The binder, an antibody Fv, covers a stretch of beta strands and the neighbouring loops and helix on a NifU C-terminal domain-containing protein from Nitrospirota. This surface mixes exposed hydrophobic side chains with acidic ones, and includes a glycine-rich turn and the end of the chain.

Target sequence: MLPHVKMIYMEKPSAEQATEEKIREIIDSLQCVLTKHDSCAEFIEFKDNTAVIFCGGPCKNCDNRCIEEAIKGRFPDLEVIIS

Starting design: VH: QVQLVQSGAEVKKPGASVKVSCKASGYTSSKDLVHWVRQAPGQGLEWVGWIVPKVGYTFYAQKFRGRVTMTRDTSISTAYMELSRLRSDDTAVYYCARNDVSLGYNALAYWGRGTLVTVSS VL: QAVLTQPPSVSGAPGQRVTISCTGSSSSSVMRDAVHWYQQLPGTAPKLLIYGNDERPSGVPDRFSGSKSGTSASLAITGLQAEDEADYYCQSRDLSLGEWVFGGGTQLTVL

The predicted pose of the binder on its target:
Amino acid sequence: MLPHVKMIYMEKPSAEQATEEKIREIIDSLQCVLTKHDSCAEFIEFKDNTAVIFCGGPCKNCDNRCIEEAIKGRFPDLEVIIS
Amino acid sequence: QVQLVQSGAEVKKPGASVKVSCKASGYTSSKDLVHWVRQAPGQGLEWVGWIVPKVGYTFYAQKFRGRVTMTRDTSISTAYMELSRLRSDDTAVYYCARNDVSLGYNALAYWGRGTLVTVSS
Amino acid sequence: QAVLTQPPSVSGAPGQRVTISCTGSSSSSVMRDAVHWYQQLPGTAPKLLIYGNDERPSGVPDRFSGSKSGTSASLAITGLQAEDEADYYCQSRDLSLGEWVFGGGTQLTVL
């Protein structure tokens, strides 16, 4: 026993939570480009290898494609649904 | 190309619940959303909510939160909408509708024929 | 609360041009999103007519067109035909609530 060792309890993210964190980072990195089109994106849900993303504003085909391509660039087998 | 077949008309008393089904046939995408839209007699269209069939995530209009539940059974390509604590002003035709992801917008490209729900005492 | 306002009715003679307006309040987040249009023939389900402000799905004639500017959107129908007699709805999203919102509908009569 190591009674003098300071115990620090950190919850390890699940594989699903780790993937979710990466998706949020990707969405954040796109905000500058999306904002130039008066669009925005928000992560909604990741479940069953599927990301559900909200796109607000005009959300033209190029905005939606940009979001999907960015996520699939990191996760090629992940399905992206844009609401 | 895509056909949405809805369950038959329902007559309910105030306070009851109703569950309407919407079965897709033909080619569908797992990326499509299923929306529910209602129309009271002689009135306009009113959006109720949507479900992502692949993952089961739902989003409801604030007006219906607490009374509506949307579900799906992907094994039979069917979505469901259940509305509880019915009242006479819930009398309407209830449509299911799906978007077409190839259009790049979430416009409602495919519509069922509607299910008449009549709430009367 | 977001409201999309359409005229209750419009009319035109065969061959003429009509427009149907769809207006949100200047304080509404609804008109910041894309506008879609639906046609509802009597006794039938709605049909997608225009999406993304001005795009036509396959099978919709080019005499139907859409536009959007500021807080207003417009559906134009040229070469008006008797079979165009229907109800027309605009639709957008309220970005603050994430909700889909329909206009009140416009009854088109062909005289």

All structures and effects on binding described here come from computation rather than experiment. Numbering runs sequentially along each chain, not by an antibody scheme. Binder residues carry the prefix VH or VL, and unprefixed residues belong to the target. Each round mutates the baseline, the best design so far.

Round 1 tests VL R93Y in CDR-L3, where the arginine lies against F54 and hydrogen-bonds to the backbone of C55 and S83. The variant ranks worse. It has no reliable pose, so its contacts are unknown, but tyrosine probably cannot reproduce arginine's flexible reach and multiple hydrogen-bond donors.

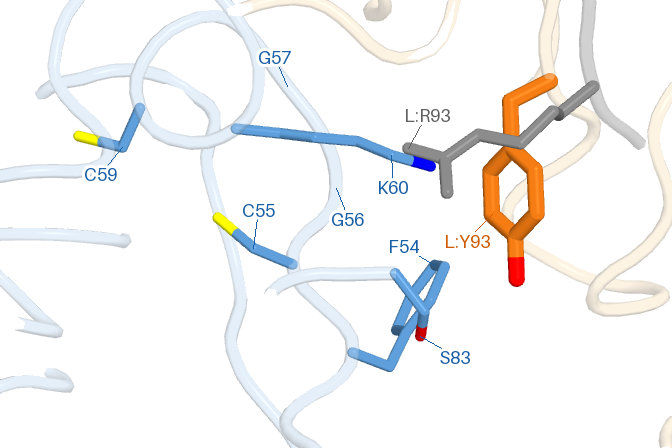
VL R93Y near F54, C55 and S83, with the old side chain gray, the new one orange and target residues blue. Each close-up shows one of several predicted models, with close polar atoms joined by dashes; only those that persist from model to model count as bonds in the text.

Round 2 combines VH L103I + VH N106S in CDR-H3. The leucine only grazes N61, while the asparagine contacts S83 and hydrogen-bonds to its backbone. The pair is expected to hurt binding. The variant cannot be placed with confidence; serine may be too short to reach S83, though either mutation could be responsible.

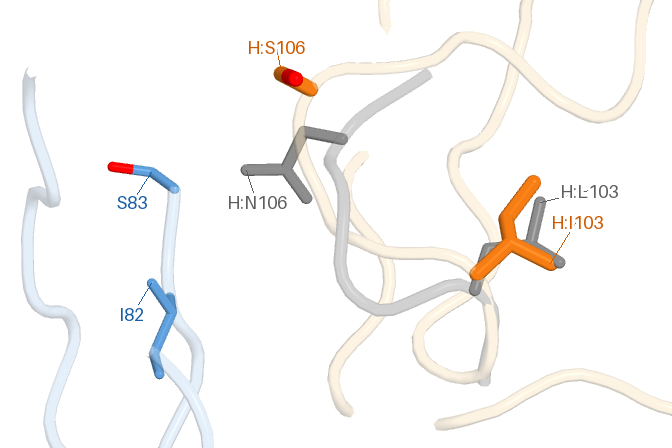
VH L103I + VH N106S laid onto the baseline's pose, with I82 and S83.

In round 3, VH K31I replaces a CDR-H1 lysine that forms a salt bridge with E68, touches E79 and I81, and sits near the like-charged K72. Isoleucine comes out behind in the prediction, with no dependable pose. Losing the salt bridge likely costs more than relieving any repulsion from K72 gains.

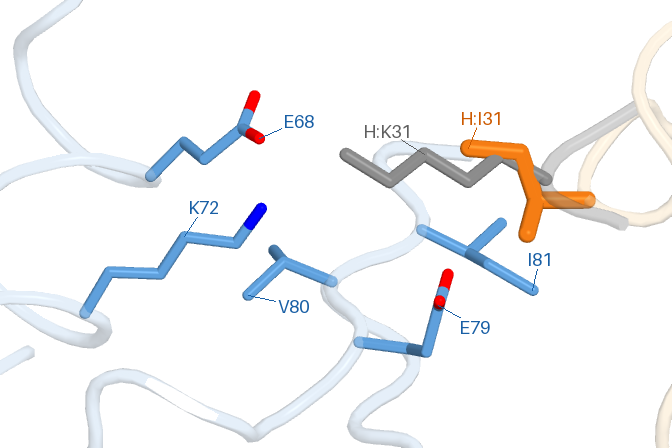
VH K31I beside E68, K72, E79 and I81.

Round 4 makes VH K54Q + VH Y105L. The CDR-H2 lysine hydrogen-bonds to T50 and pairs with E79, and the CDR-H3 tyrosine rests on K60. The modelled interface deteriorates. The new contacts are uncertain, but removing a complementary charge, a broad aromatic surface or both could account for the result.

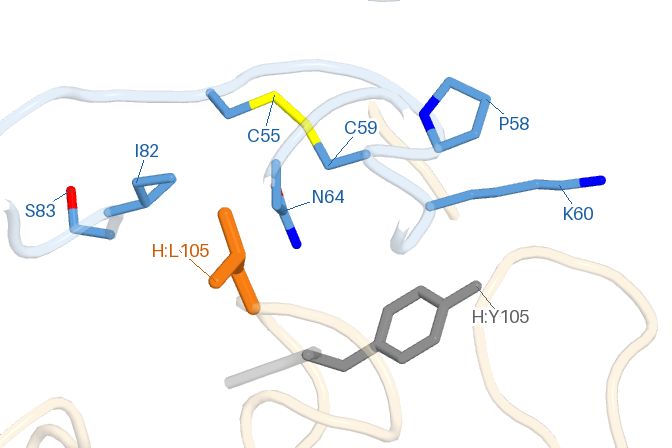
VH Y105L with P58, C59 and K60.

Round 5 pairs VH S30L + VL D33S. The serine, in CDR-H1, hydrogen-bonds to E79, and the aspartate, in CDR-L1, lies against G57. This design ranks worse and yields no trustworthy pose. A leucine side chain cannot hydrogen-bond, which is one possible cause.

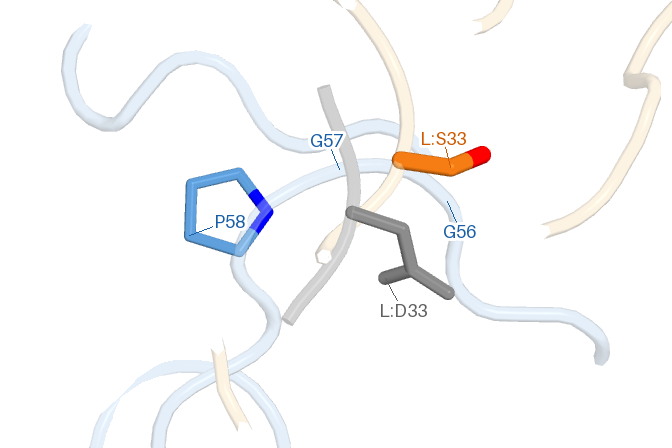
VL D33S beside G56, G57 and P58.

Round 6 changes the same positions and one in CDR-H3: VH S30N + VH G104S + VL D33L. The glycine's backbone hydrogen-bonds to N64. The combination is expected to hurt, so the starting design remains the baseline. With the pose unresolved, contacts cannot show which mutation matters.

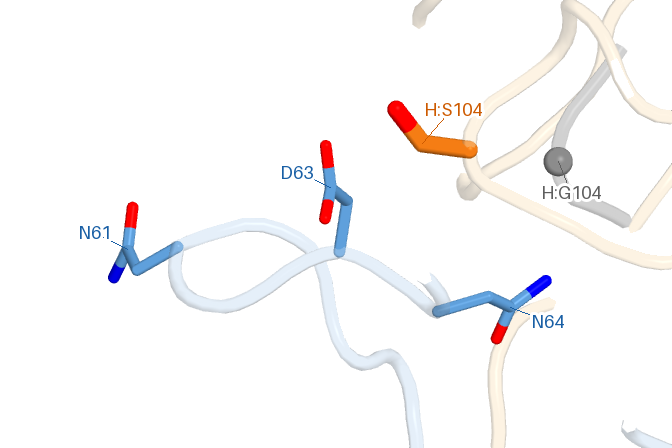
VH G104S near N61, D63 and N64.

Round 7 introduces VL G98M at a CDR-L3 position that makes no steady contact with the target. The modelled interface improves, and this becomes the baseline. Methionine settles against I44 and F54, suggesting that its flexible, nonpolar side chain covers a hydrophobic patch on the strands that glycine cannot reach.

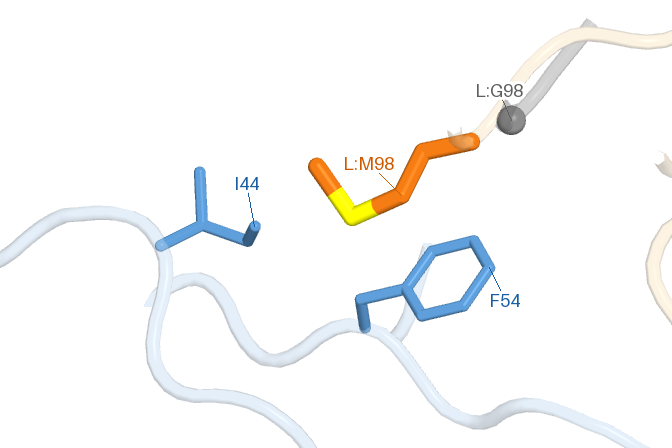
VL G98M with I44 and F54.

Round 8 tries VL A34F + VL L95S. The CDR-L1 alanine brushes G57 and P58, while the CDR-L3 leucine covers F54 and G56. The pair comes out behind in the prediction. Phenylalanine reaches P58, and serine keeps G56 and bonds to the G57 backbone, but leaves F54. The lost hydrophobic contact may outweigh these additions.

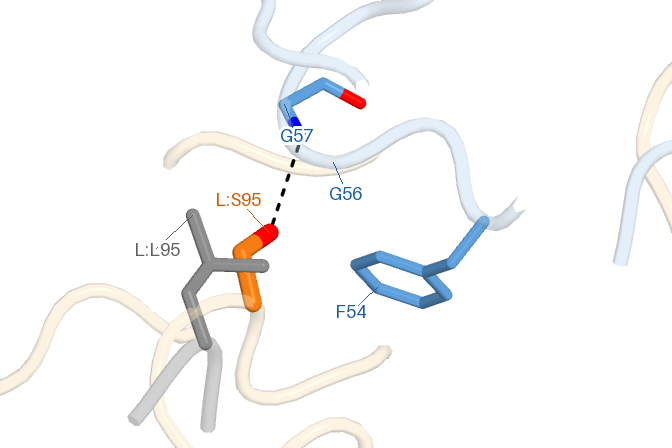
VL L95S beside F54, G56 and G57.

Round 9 applies VH V52K + VH S102N + VH Y105H. In the baseline, the CDR-H2 valine touches I81, the CDR-H3 serine skims N61, and the tyrosine spans P58, C59 and K60. The variant ranks worse. Lysine retains I81 and adds a salt bridge with E79 and a bond to the V80 backbone, but asparagine has no steady partner and histidine scarcely reaches C59. The new polar contacts may not repay the tyrosine's lost packing.

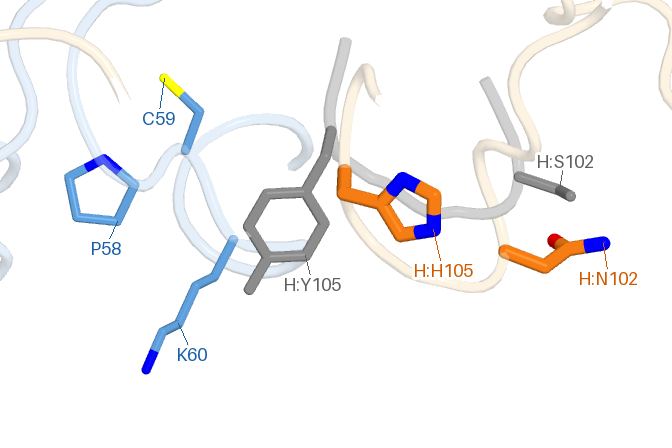
VH Y105H + VH S102N with P58, C59 and K60.

Round 10 replaces two arginines through VL R32P + VL R93H. The first, in CDR-L1, lightly touches D38, G57 and P58; the second engages F54 and the C55 backbone. The modelled interface deteriorates sharply, and no clear pose emerges. Removing two positive charges near an acidic surface may contribute, as may proline's restriction of the loop.

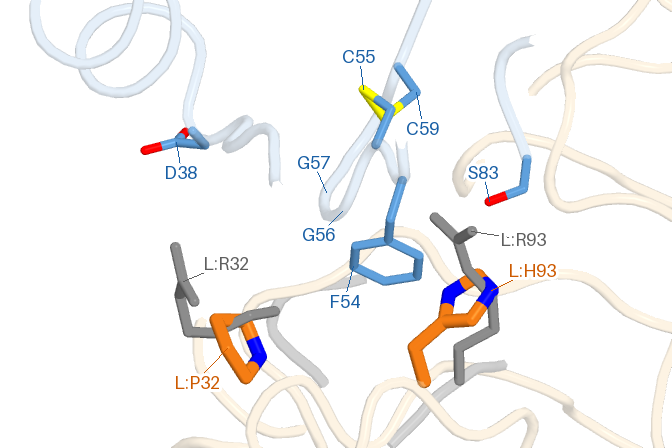
VL R32P + VL R93H with D38, F54, C55 and G57.

Round 11 makes VH G104L + VL A34P + VL L95I. The glycine's backbone bonds to N61 and N64, the alanine just reaches G57 and P58, and the leucine sits on F54 and G56. The trio comes out ahead in the prediction and is carried forward. VH L104 contacts N61, VL P34 meets P58, and VL I95 keeps both partners. Elsewhere, VH K31 and VL R32 gain bonds to the backbone of V80 and D38, respectively. Added packing plausibly helps, but no mutation can be credited alone.

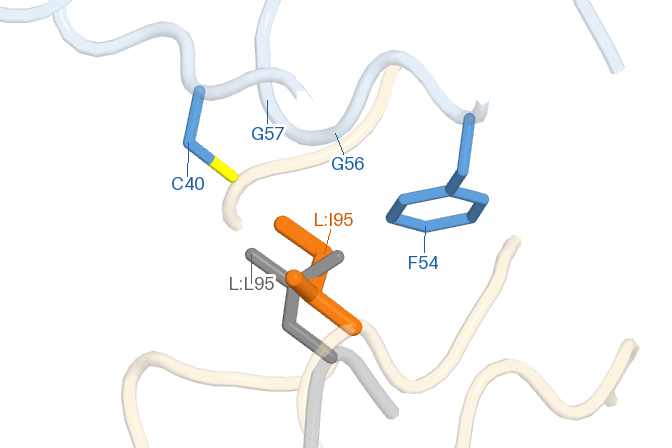
VL L95I among C40, F54, G56 and G57.

Round 12 tests VH Y57T + VL I95L, the latter restoring the starting residue. The CDR-H2 tyrosine lies over I44 and E45, and the isoleucine over F54 and G56. This design ranks far better and becomes the baseline. Threonine hydrogen-bonds to E45 and touches target V52, while leucine adds C40. VL R32 also gains a salt bridge with D38, and VL M98 reaches E42. A compact hydrogen-bond donor may suit the acidic strand, and leucine's branching may fit better, but their shares are not separated.

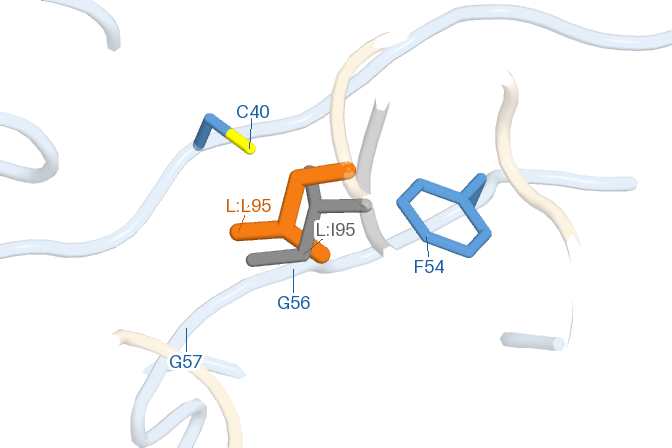
VL I95L among C40, F54, G56 and G57.

In round 13, VL D33L + VL M98L replaces an aspartate now bonded to the G57 backbone and a methionine spanning E42, I44 and F54. The change is expected to hurt. VL L33 lies against G56 and G57 without the hydrogen bond, VL L98 misses I44, and VL W100 loses contact with F54. Leucine's shorter reach than methionine, or the missing bond, could explain this.

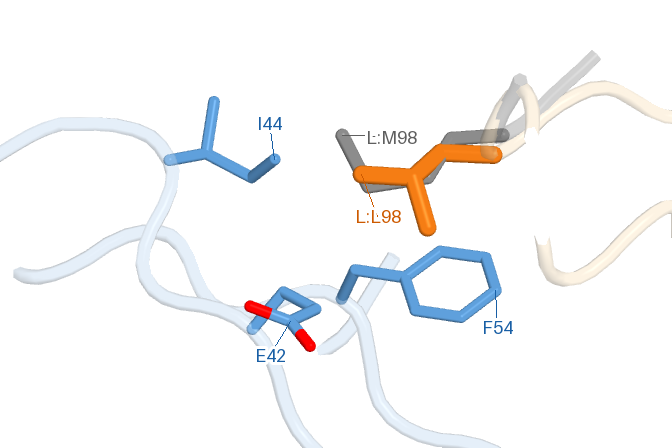
VL M98L with E42, I44 and F54.

Round 14 introduces VH K31Y + VL R93F. The lysine pairs with E68, bonds to the V80 backbone and touches I81; the arginine holds F54 and the C55 backbone. The variant comes out far behind in the prediction and cannot be positioned reliably. Neither ring carries a charge, so polar anchors are probably lost at two separate sites.

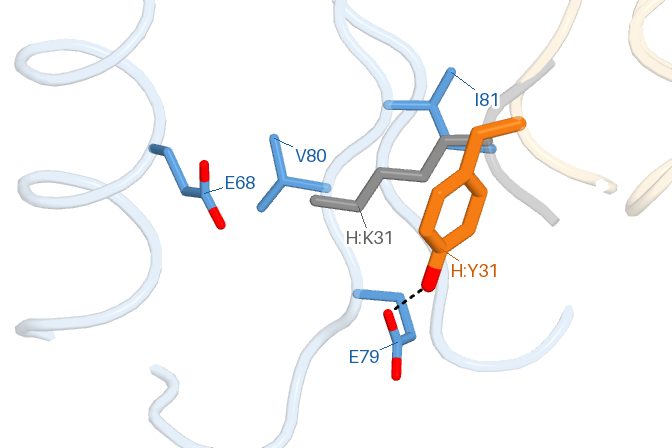
VH K31Y near E68, E79, V80 and I81.

Round 15 makes VL L95G + VL M98Y. The leucine contacts C40, F54 and G56, and the methionine E42, I44 and F54. The result ranks far worse. Glycine has no stable contact, tyrosine keeps E42 and F54 but not I44, and VL W100 again leaves F54. The hydrophobic patch appears less well covered despite the added ring.

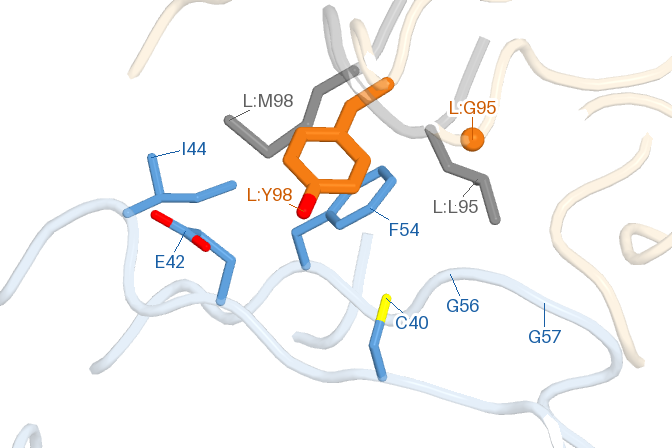
VL L95G + VL M98Y with C40, E42, I44 and F54.

Round 16 applies VL R93Y to the current baseline, where the arginine still meets F54 and the C55 backbone. The modelled interface deteriorates. Tyrosine gives up both partners and rests on K60, while VH N106 loses its bond to the S83 backbone. This supports the inference that a ring cannot supply arginine's combination of packing and hydrogen bonding here.

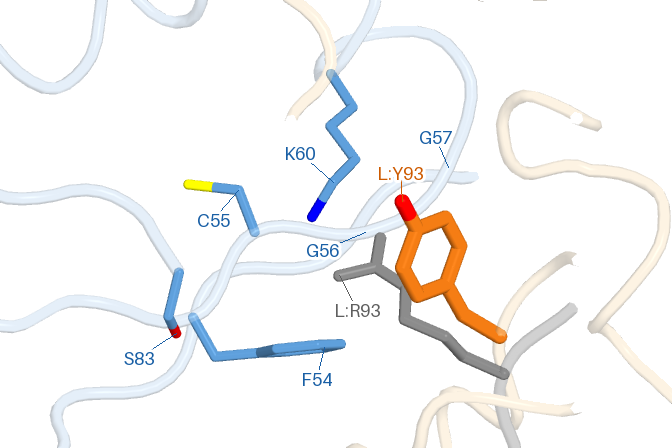
VL R93Y with F54, C55, K60 and S83.

Round 17 combines VH W50Y + VH G56L + VL D33F. In CDR-H2, the tryptophan lies against S83 and the glycine grazes K47; the aspartate bonds to the G57 backbone. Together the mutations are expected to hurt greatly. Tyrosine hydrogen-bonds to S83, leucine finds no lasting partner, and phenylalanine trades the G57 bond for contact with target G56. VH V55 also loses its backbone bond to K47, perhaps because replacing the adjacent glycine reshapes the loop.

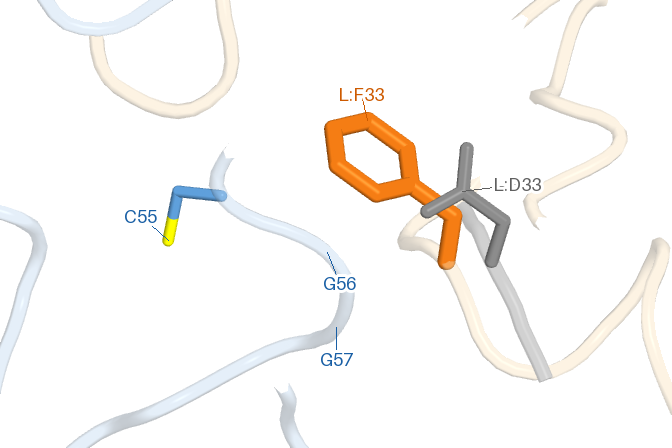
VL D33F beside C55, G56 and G57.

The best design is that of round 12, which carries VH Y57T + VH G104L + VL A34P + VL G98M. It ranks far better than the start, and its interface is predicted with confidence.

Final design: VH: QVQLVQSGAEVKKPGASVKVSCKASGYTSSKDLVHWVRQAPGQGLEWVGWIVPKVGTTFYAQKFRGRVTMTRDTSISTAYMELSRLRSDDTAVYYCARNDVSLLYNALAYWGRGTLVTVSS VL: QAVLTQPPSVSGAPGQRVTISCTGSSSSSVMRDPVHWYQQLPGTAPKLLIYGNDERPSGVPDRFSGSKSGTSASLAITGLQAEDEADYYCQSRDLSLMEWVFGGGTQLTVL

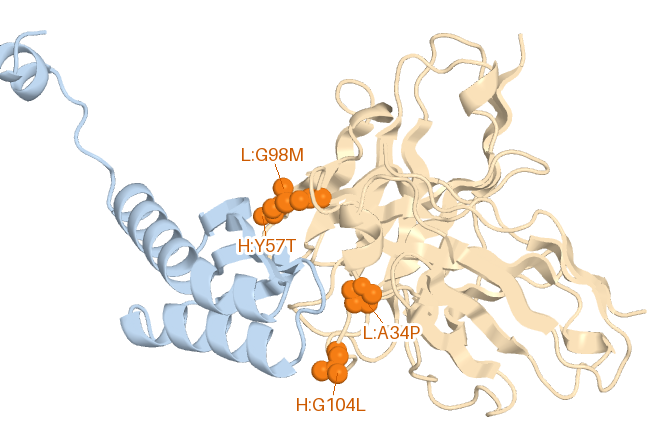
The final complex, with the target pale blue, the binder pale orange and side chains that differ from the start as orange spheres.

Against this target, the predictions favor nonpolar cover around F54, surrounded by well-placed polar contacts. CDR-L3 supplies the cover: methionine at VL 98 reaches I44 and F54, leucine at VL 95 spans C40, F54 and G56, and arginine at VL 93 lies on F54 while bonding to the C55 backbone. Positive side chains meet the surrounding acids, with VH K31 at E68, VH K54 at E79 and VL R32 at D38. VH W50 and VH N106 hold the target's C-terminal end.

Single mutations give the clearest support to VL M98, VL R93 and VH K31. A small hydroxyl-bearing residue at VH 57, leucine at VH 104 and proline at VL 34 are favored as parts of combinations. The predictions argue against aromatic rings at VL 93 and uncharged replacements at VH 31. On the less direct evidence of combined mutations, they also disfavor small residues at VL 95, side chains at VL 98 that miss I44, and replacing the aspartate at VL 33.